User: The target is an MPN domain-containing protein from Sphingomonas.

Target sequence: MIDPLMIGLFAPISRAATEVAAFAYLDAGGRLLALRHVPSGEALRVEVPIRTIAGDALAFGADLVVMAHNHPSGDAEPSRDDLMATRRIATALEALGIRLVDHLVLAGDAVTSLRARGLI

Starting nanobody, numbered sequentially: QVQLQESGGGLVQAGGSLRLSCAASGSISDNNILGWYRQAPGKQRELVAAIYPFDFTTYANSVKGRFTISRDNAANTVYLQMNSLKPEDTAVYYCNVREFRLGRPNEDYWGQGTQVTVSS

Modelled complex:
């Protein structure tokens, strides 16, 4: 089940003309501490900004992270690069005691949850 | 612990404008989602607009570009500016305050509703 709170929070990037990623940083109780957007490009495919994500998570005091990105194509199916980037981000955060709760792929009104799909 | 009172509804001709107000009696925290919902006769209640923590806003596709949600912290009030009204906007409009908390639903507070009727 996709959490409706996360769909609403990430709705602005679903309309972006290029790929954009966003990261929600939350405390242990699930309260939102910050929301960050990562500029477009092939960040999730070629170079994952793990140092930035981990640094932000520590600076905000996050215990939980939810990430999302959009597919301008309209296809919400996660790519292999999406899966690889997700695992790398999750591994780095776990080493810091921070949990990557989910990764949402947004394509117009379509949403895919990697957590719900068993992919993370 | 929050009581909500909507006002500003009424009868308006198509193409007209209305501004709904929702006065809260009690504290609204920075970690609350502030929303407007509507319910037309025979239909389910639907989200119209919401303000998330850090002032991120979302809108239903059917109202995007025509409606604007805002808040006045000093007045402890949430507004819905409705422009270019259509007969299909006819509904009872409800104010909602909800705690933003991932993984655990928290208290929802609802107003009594205000009728908006748009004549053709």
């Amino acid at each position: 089940m996709i959490d409706p709170l996360m769909i609403g929070l990430f709705a602005p990037i679903s309309r972006a003309a290029t790929e954009v990623a966003a990261f929600a940083y939350l405390d242990a109780g699930g309260r939102l501490l910050a929301l960050r957007h990562v500029p477009s490009g092939e960040a999730l495919r070629v170079e994952v900004p793990i140092r930035t994500i981990a640094g932000d998570a520590l600076a905000f005091g996050a215990d939980l992270v939810v990430m999302a990105h959009n597919h301008p194509s309209g296809d919400a199916e996660p790519s292999r690069d999406d899966l690889m980037a997700t695992r790398r981000i999750a591994t780095a955060l776990e080493a810091l005691g921070i949990r990557l709760v989910d990764h949402l792929v947004l394509a117009g009104d379509a949403v895919t949850s990697l957590r719900a799909r068993g992919l993370i | 612990q929050v009581q909500l009172q909507e006002s500003g509804g009424g009868l308006v001709q198509a193409g007209g404008s209305l501004r709904l107000s929702c006065a809260a009696s009690g504290s609204i925290s920075d970690n609350n989602i502030l929303g407007w919902y509507r319910q037309a006769p025979g239909k389910q209640r639907e989200l119209v607009a919401a303000i998330y923590p850090f002032d991120f806003t979302t809108y239903a596709n059917s109202v995007k570009g025509r409606f604007t949600i805002s808040r006045d912290n000093a007045a402890n009030t949430v507004y819905l500016q409705m422009n270019s009204l259509k007969p299909e906007d006819t509904a009872v409009y409800y104010c909602n305050v909800r705690e933003f908390r991932l993984g655990r639903p928290n208290e929802d507070y609802w107003g009594q509703g205000t009728q908006v009727t748009v004549s053709s």

Reply: All structures and binding outcomes here are computer predictions, not measurements.

User: The first round makes Phe54→Val and Phe100→Thr in the binder. Phe54 rests on target Leu32, Leu33 and Ala34, and Phe100 on Leu5, Met6, Leu9 and Leu32. Does the variant bind worse?

Reply: Yes, it is predicted worse, with no reliable pose. Shrinking both side chains probably leaves these hydrophobic patches poorly covered.

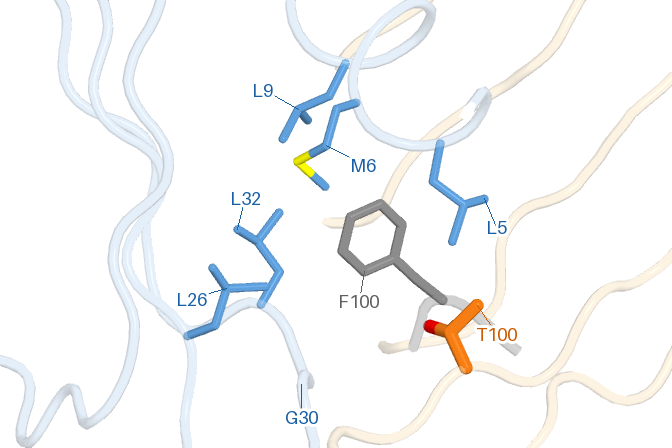
Phe100→Thr overlaid on the parent's pose near target Leu5, Met6 and Leu9, with the old side chain gray, the new orange and target residues blue. Only one of the repeated predictions is pictured each time, with dashes for its possible hydrogen bonds; the text follows the consensus of the predictions, so the two can differ.

User: Next come Tyr52→Thr and Leu102→Asn. Tyr52 touches target Gly8 and Leu9. Leu102 contacts Asp3, Met6, Leu26, Gly30 and Val101, with a backbone hydrogen bond to Gly30. True or false: this outperforms the parent.

Reply: False, it is expected to underperform. Its placement is uncertain, but polar asparagine seems ill-suited to a mostly greasy pocket, and threonine has less reach than tyrosine.

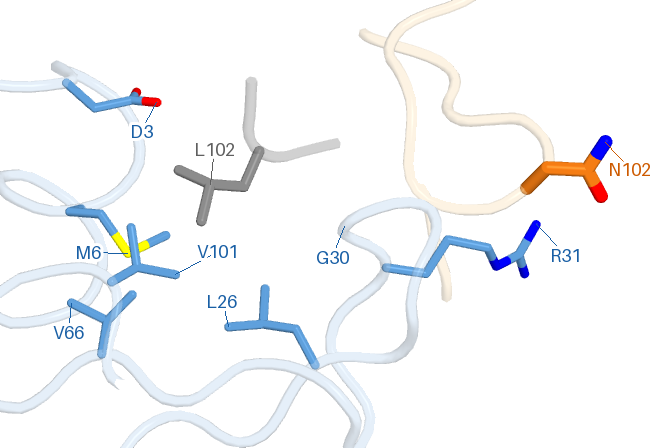
Leu102→Asn overlaid on the parent's pose near target Met6, Leu26 and Val101.

User: Phe100→Leu alters the contact with the target's leucines. Arg101→Val replaces a residue that hydrogen-bonds to target Gly29's backbone but lies near the like-charged Arg31. How would you categorise the pair?

Reply: Affinity-reducing, by prediction, with no trustworthy pose. Any relief of charge repulsion may be outweighed by losing a side-chain hydrogen-bond donor and an aromatic ring.

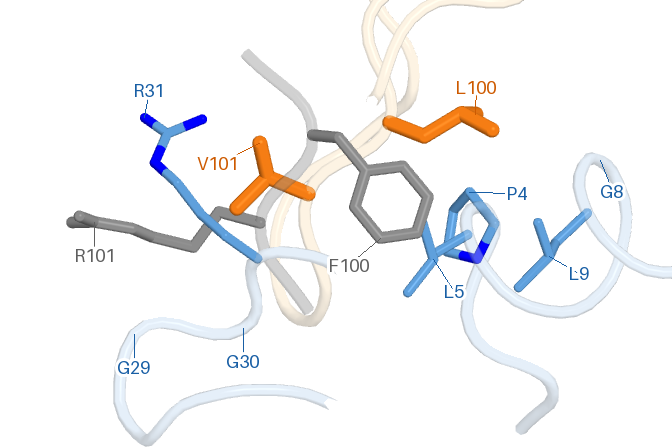
Phe100→Leu and Arg101→Val, with target Leu5, Leu9, Gly29 and Arg31.

User: Glu99 forms a salt bridge with target Arg31, and Arg101 bonds to Gly29. Are Glu99→Asp and Arg101→Gln likely to reinforce the interaction?

Reply: No, they likely undermine it, and the model finds no dependable arrangement. Both side chains get shorter and may fall short of their partners.

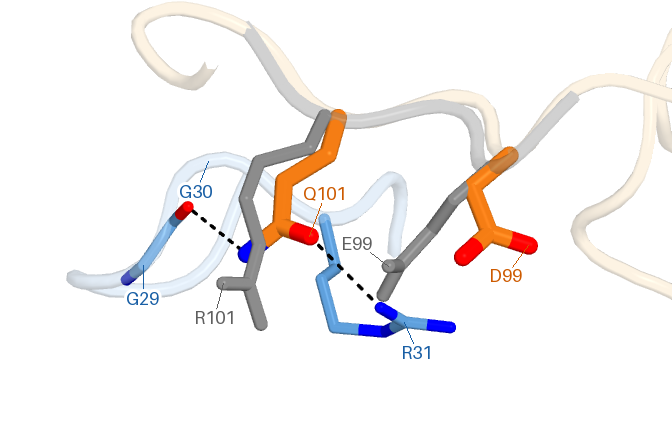
Glu99→Asp and Arg101→Gln, with target Gly29, Gly30 and Arg31.

User: Now Asn31→Tyr and Tyr52→Phe. Binder Asn31 touches target Arg31 and hydrogen-bonds to Leu32's backbone, while Tyr52 lies on Gly8 and Leu9. Is this the better binder?

Reply: No, it is predicted worse, without a settled pose. Tyrosine may be too bulky for asparagine's place, though this round cannot separate the two substitutions.

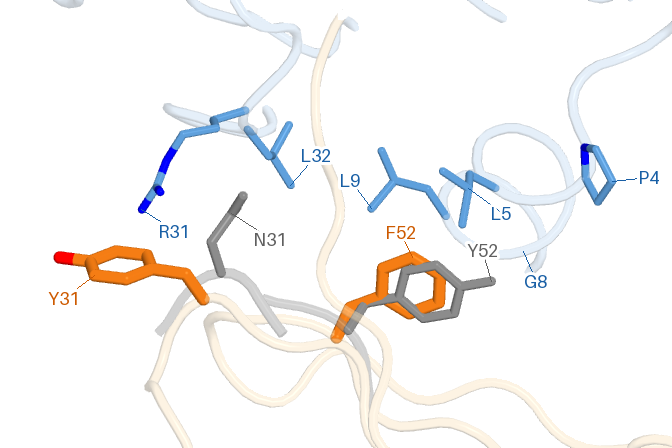
Asn31→Tyr and Tyr52→Phe overlaid on the parent's pose near target Gly8, Leu9, Arg31 and Leu32.

User: Asn31→Asp and Pro53→Leu change two residues that meet target Leu32, by hydrogen bonding and packing respectively. Is binding worse?

Reply: Yes, the prediction is worse, and the pose unclear. Aspartate's side chain cannot donate a hydrogen bond, and removing proline may loosen CDR2.

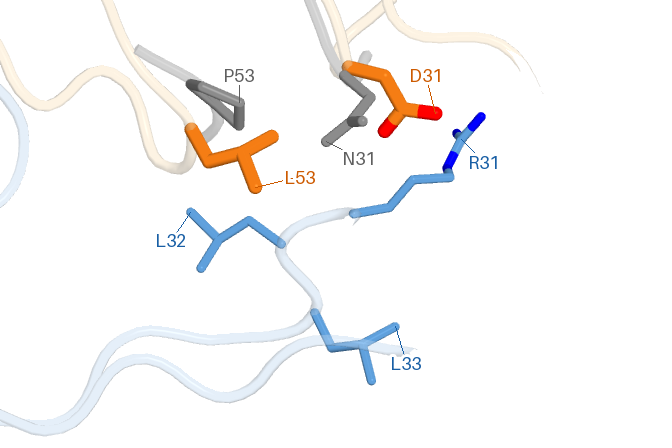
Asn31→Asp and Pro53→Leu overlaid on the parent's pose near target Arg31, Leu32 and Leu33.

User: Take Ile33→Val and Leu102→Ile. Binder Ile33 grazes target Leu5, and Leu102 occupies the pocket by Met6 and Leu26. True or false: this beats the parent.

Reply: True, it is predicted to, and it becomes the parent. Val33 still only grazes Leu5. Ile102 keeps the Gly30 backbone bond and adds Leu5, giving up packing on Gly30 and Val101. Tyr52 gains hydrogen bonds to the backbone of target Leu5 and Leu9, and Phe100 reaches Arg31, while Asn31 loses its Leu32 bond and Phe54 leaves Ala34. The binder may sit better against the Leu5 helix, though neither substitution is tested alone.

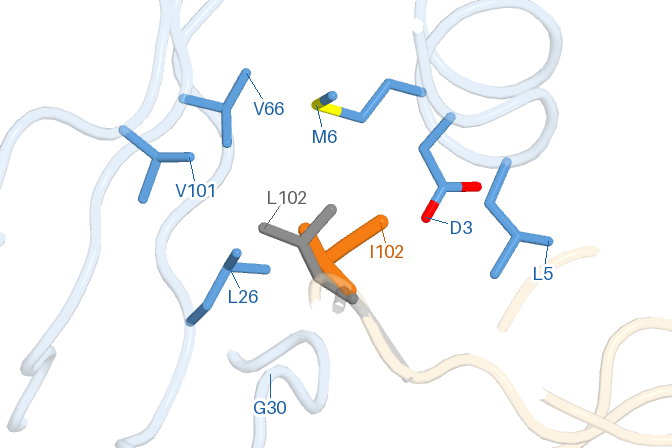
Leu102→Ile, with target Asp3, Leu5, Met6, Leu26 and Gly30.

User: Tyr52 now bonds to and packs against that helix, and Phe54 covers target Leu32 and Leu33. Which category fits Tyr52→Asp with Phe54→Tyr?

Reply: Strongly affinity-reducing in the model, with no credible pose. Putting a charge and a hydroxyl against leucines probably costs water contacts with little in return.

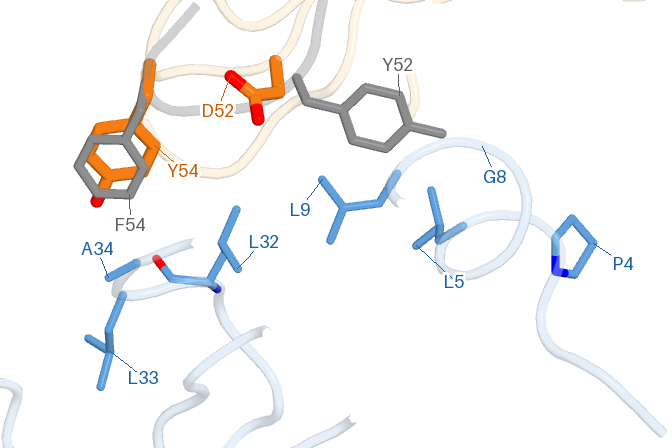
Tyr52→Asp and Phe54→Tyr overlaid on the parent's pose near target Leu5, Leu9, Leu32 and Leu33.

User: Binder Asn31 leans on target Arg31, and Gly103 brushes Asp3. Would Asn31→Gln and Gly103→Lys reinforce binding?

Reply: No, they likely weaken it. Gln31 keeps the Arg31 contact and restores the hydrogen bond to Leu32, but Lys103 finds no lasting partner. Phe100 loses target Arg31 and Ile102 loses Leu5, suggesting that replacing the flexible glycine shifts CDR3.

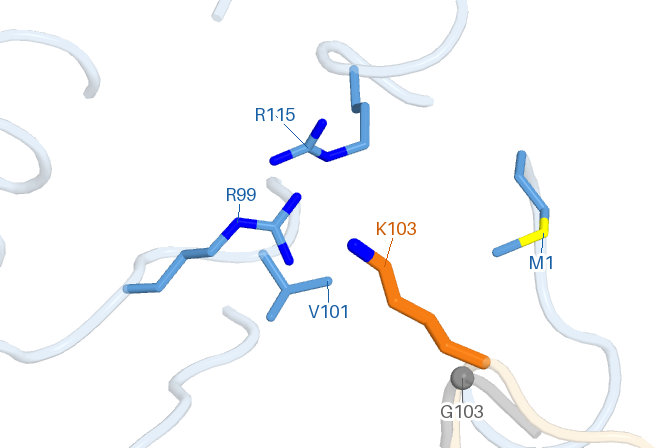
Gly103→Lys, with target Met1, Arg99, Val101 and Arg115.

User: Consider Phe54→Tyr with Ile102→Arg. Phe54 sits on target Leu32 and Leu33, and Ile102 among Asp3, Leu5, Met6 and Leu26. Is this a better binder?

Reply: No, it is predicted far worse and has no convincing pose. Despite nearby Asp3, the pocket is probably too hydrophobic for arginine, and the added hydroxyl may also hurt.

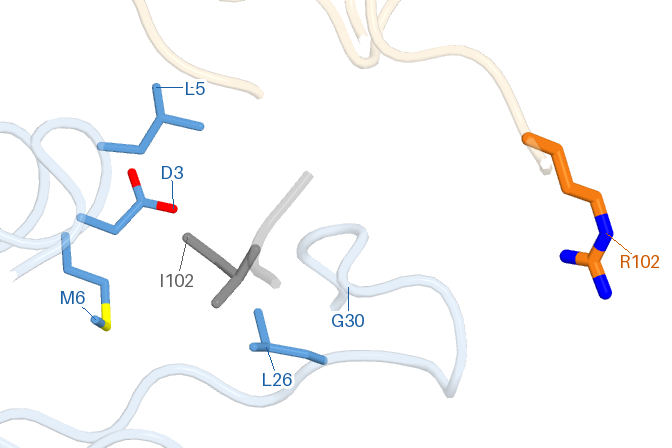
Ile102→Arg overlaid on the parent's pose near target Asp3, Leu5, Met6 and Leu26.

User: Thr58 touches target Pro12, and Glu99 pairs with Arg31. Do Thr58→Tyr and Glu99→Met make binding worse?

Reply: Yes, far worse by prediction, leaving the pose unresolved. Methionine cannot form the salt bridge, and tyrosine may crowd Pro12.

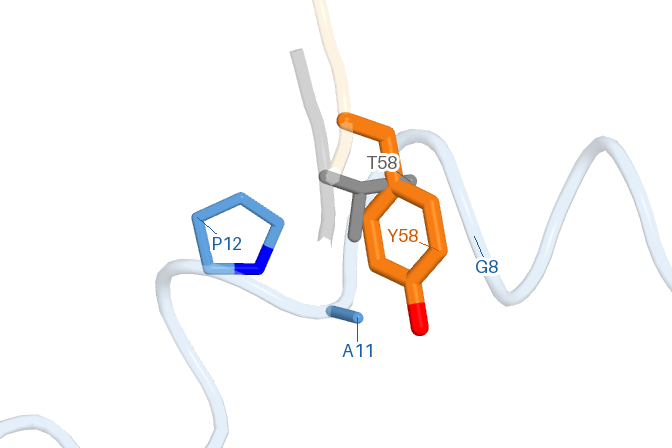
Thr58→Tyr, with target Gly8, Ala11 and Pro12.

User: Tyr52→Trp and Arg98→Tyr change residues on the target helix, Tyr52 at Leu5, Gly8 and Leu9, and Arg98 at Leu5. True or false: the variant outperforms the parent.

Reply: False, it is expected to fall far behind. There is no firm pose to inspect, but two bulky rings may not fit against the helix.

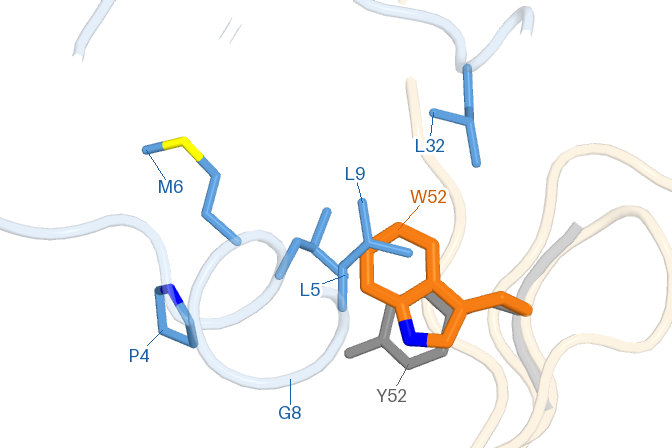
Tyr52→Trp overlaid on the parent's pose near target Leu5, Gly8 and Leu9.

User: How would you classify Phe54→Trp with Arg98→Ile? The old residues touch target Leu32 and Leu33, and Leu5, respectively.

Reply: As sharply affinity-reducing in the prediction, which cannot place the binder reliably. Tryptophan may be oversized, and isoleucine lacks arginine's reach and charge.

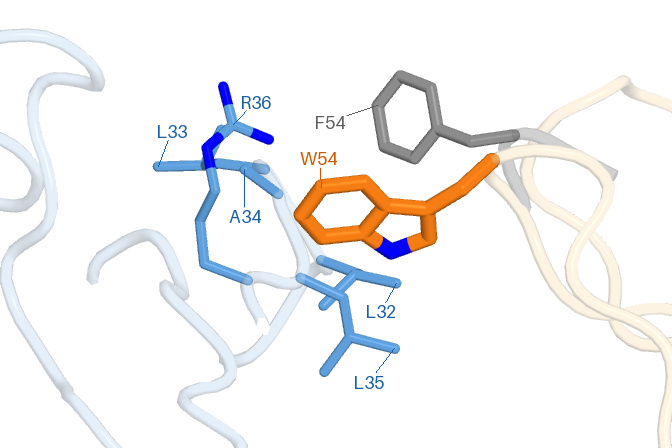
Phe54→Trp overlaid on the parent's pose near target Leu32, Leu33 and Ala34.

User: Tyr52→Phe removes the hydroxyl from a residue bonded to target Leu5 and Leu9, and Arg98→Lys alters another Leu5 contact. Is the interaction reinforced?

Reply: Yes, likely reinforced, and both substitutions carry forward. Phe52 loses the hydrogen bonds but still packs on Gly8 and Leu9, and Lys98 still touches Leu5. The ring seems to matter more than the hydroxyl. Tyr52→Phe fared worse alongside Asn31→Tyr, so that partner or the earlier parent may explain the difference. The contacts don't show why this pair improves.

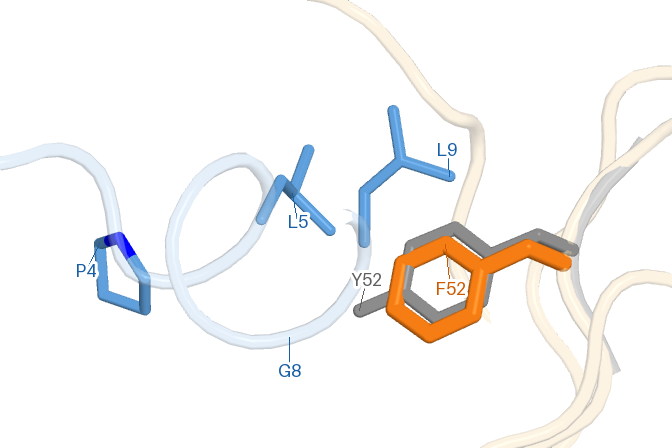
Tyr52→Phe, with target Pro4, Leu5, Gly8 and Leu9.

User: Phe54 lies on target Leu32 and Leu33, and Phe56 on Leu35. Do Phe54→Leu and Phe56→Val give the better binder?

Reply: Yes, it is predicted better and becomes the parent. Leu54 packs on Leu32 and Ala34, while Val56 contacts Leu9 instead of Leu35. Smaller hydrophobic side chains may let CDR2 settle between helix and strand. The earlier Val54 may have been too short, or let down by the accompanying Thr100.

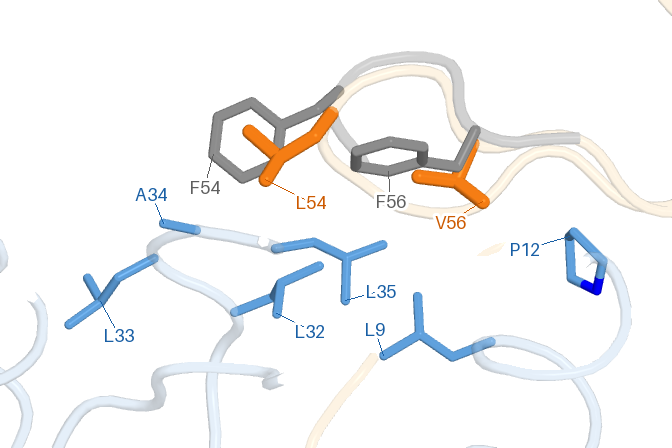
Phe54→Leu and Phe56→Val, with target Leu9, Leu32, Ala34 and Leu35.

User: Ile102 packs on target Leu5, Met6 and Leu26 and bonds to Gly30, while Gly103 skims Asp3. Is binding worse with Ile102→Leu and Gly103→Ala?

Reply: Yes, it is predicted far worse. Leu102 keeps Met6 and Leu26 and reaches target Asp3, Val66 and Val101, but loses Leu5 and the Gly30 backbone bond. Ala103's backbone bonds to Asp3, Val56 gains Leu35 and Phe100 gains Met6, yet these do not compensate. The starting design had leucine and kept the Gly30 bond, so losing glycine may be what distorts the loop.

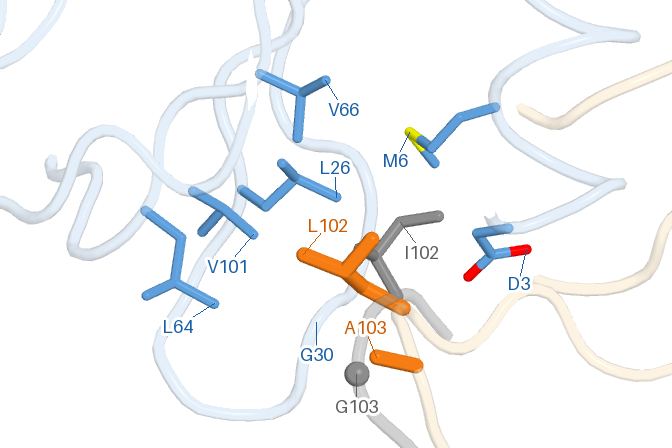
Ile102→Leu and Gly103→Ala, with target Asp3, Met6, Leu26, Gly30 and Val101.

User: Which design comes out best overall?

Reply: The one carrying Ile33→Val, Tyr52→Phe, Phe54→Leu, Phe56→Val, Arg98→Lys and Leu102→Ile. It is predicted to bind far better than the start, with moderate confidence in its interface.

Final sequence: QVQLQESGGGLVQAGGSLRLSCAASGSISDNNVLGWYRQAPGKQRELVAAIFPLDVTTYANSVKGRFTISRDNAANTVYLQMNSLKPEDTAVYYCNVKEFRIGRPNEDYWGQGTQVTVSS

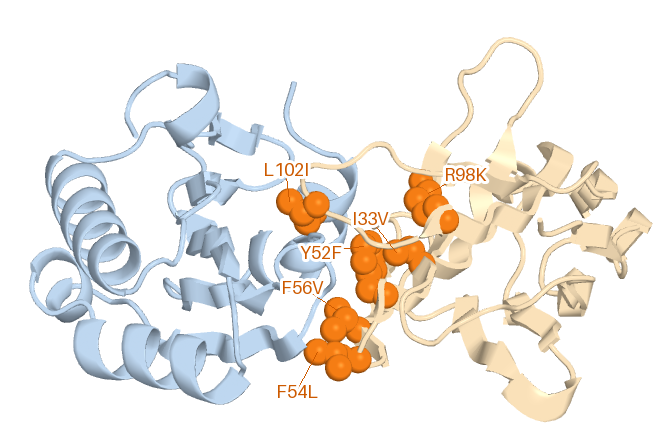
The final complex, with the target pale blue, the binder pale orange and side chains that differ from the start as orange spheres.

User: What does this target want from a binder?

Reply: The predictions favor well-fitted hydrophobic side chains on the target's Leu5–Leu9 helix and neighboring Leu32. In the binder, that means phenylalanine at 52 and 100, proline at 53, leucine at 54 and valine at 56. Isoleucine at 102 suits the pocket of target Leu5, Met6 and Leu26, with its backbone bonded to Gly30 and a glycine following it.

At the polar edge, they favor keeping binder Glu99 and Asn31 against target Arg31, and Arg101 bonded to Gly29.

They disfavor charged or small polar residues in the hydrophobic patches, tryptophan at 52, anything larger than phenylalanine at 54, and replacing Gly103. Lysine or arginine looks preferable to tyrosine or isoleucine at 98. Because every substitution comes paired with another, each single-position preference remains an inference.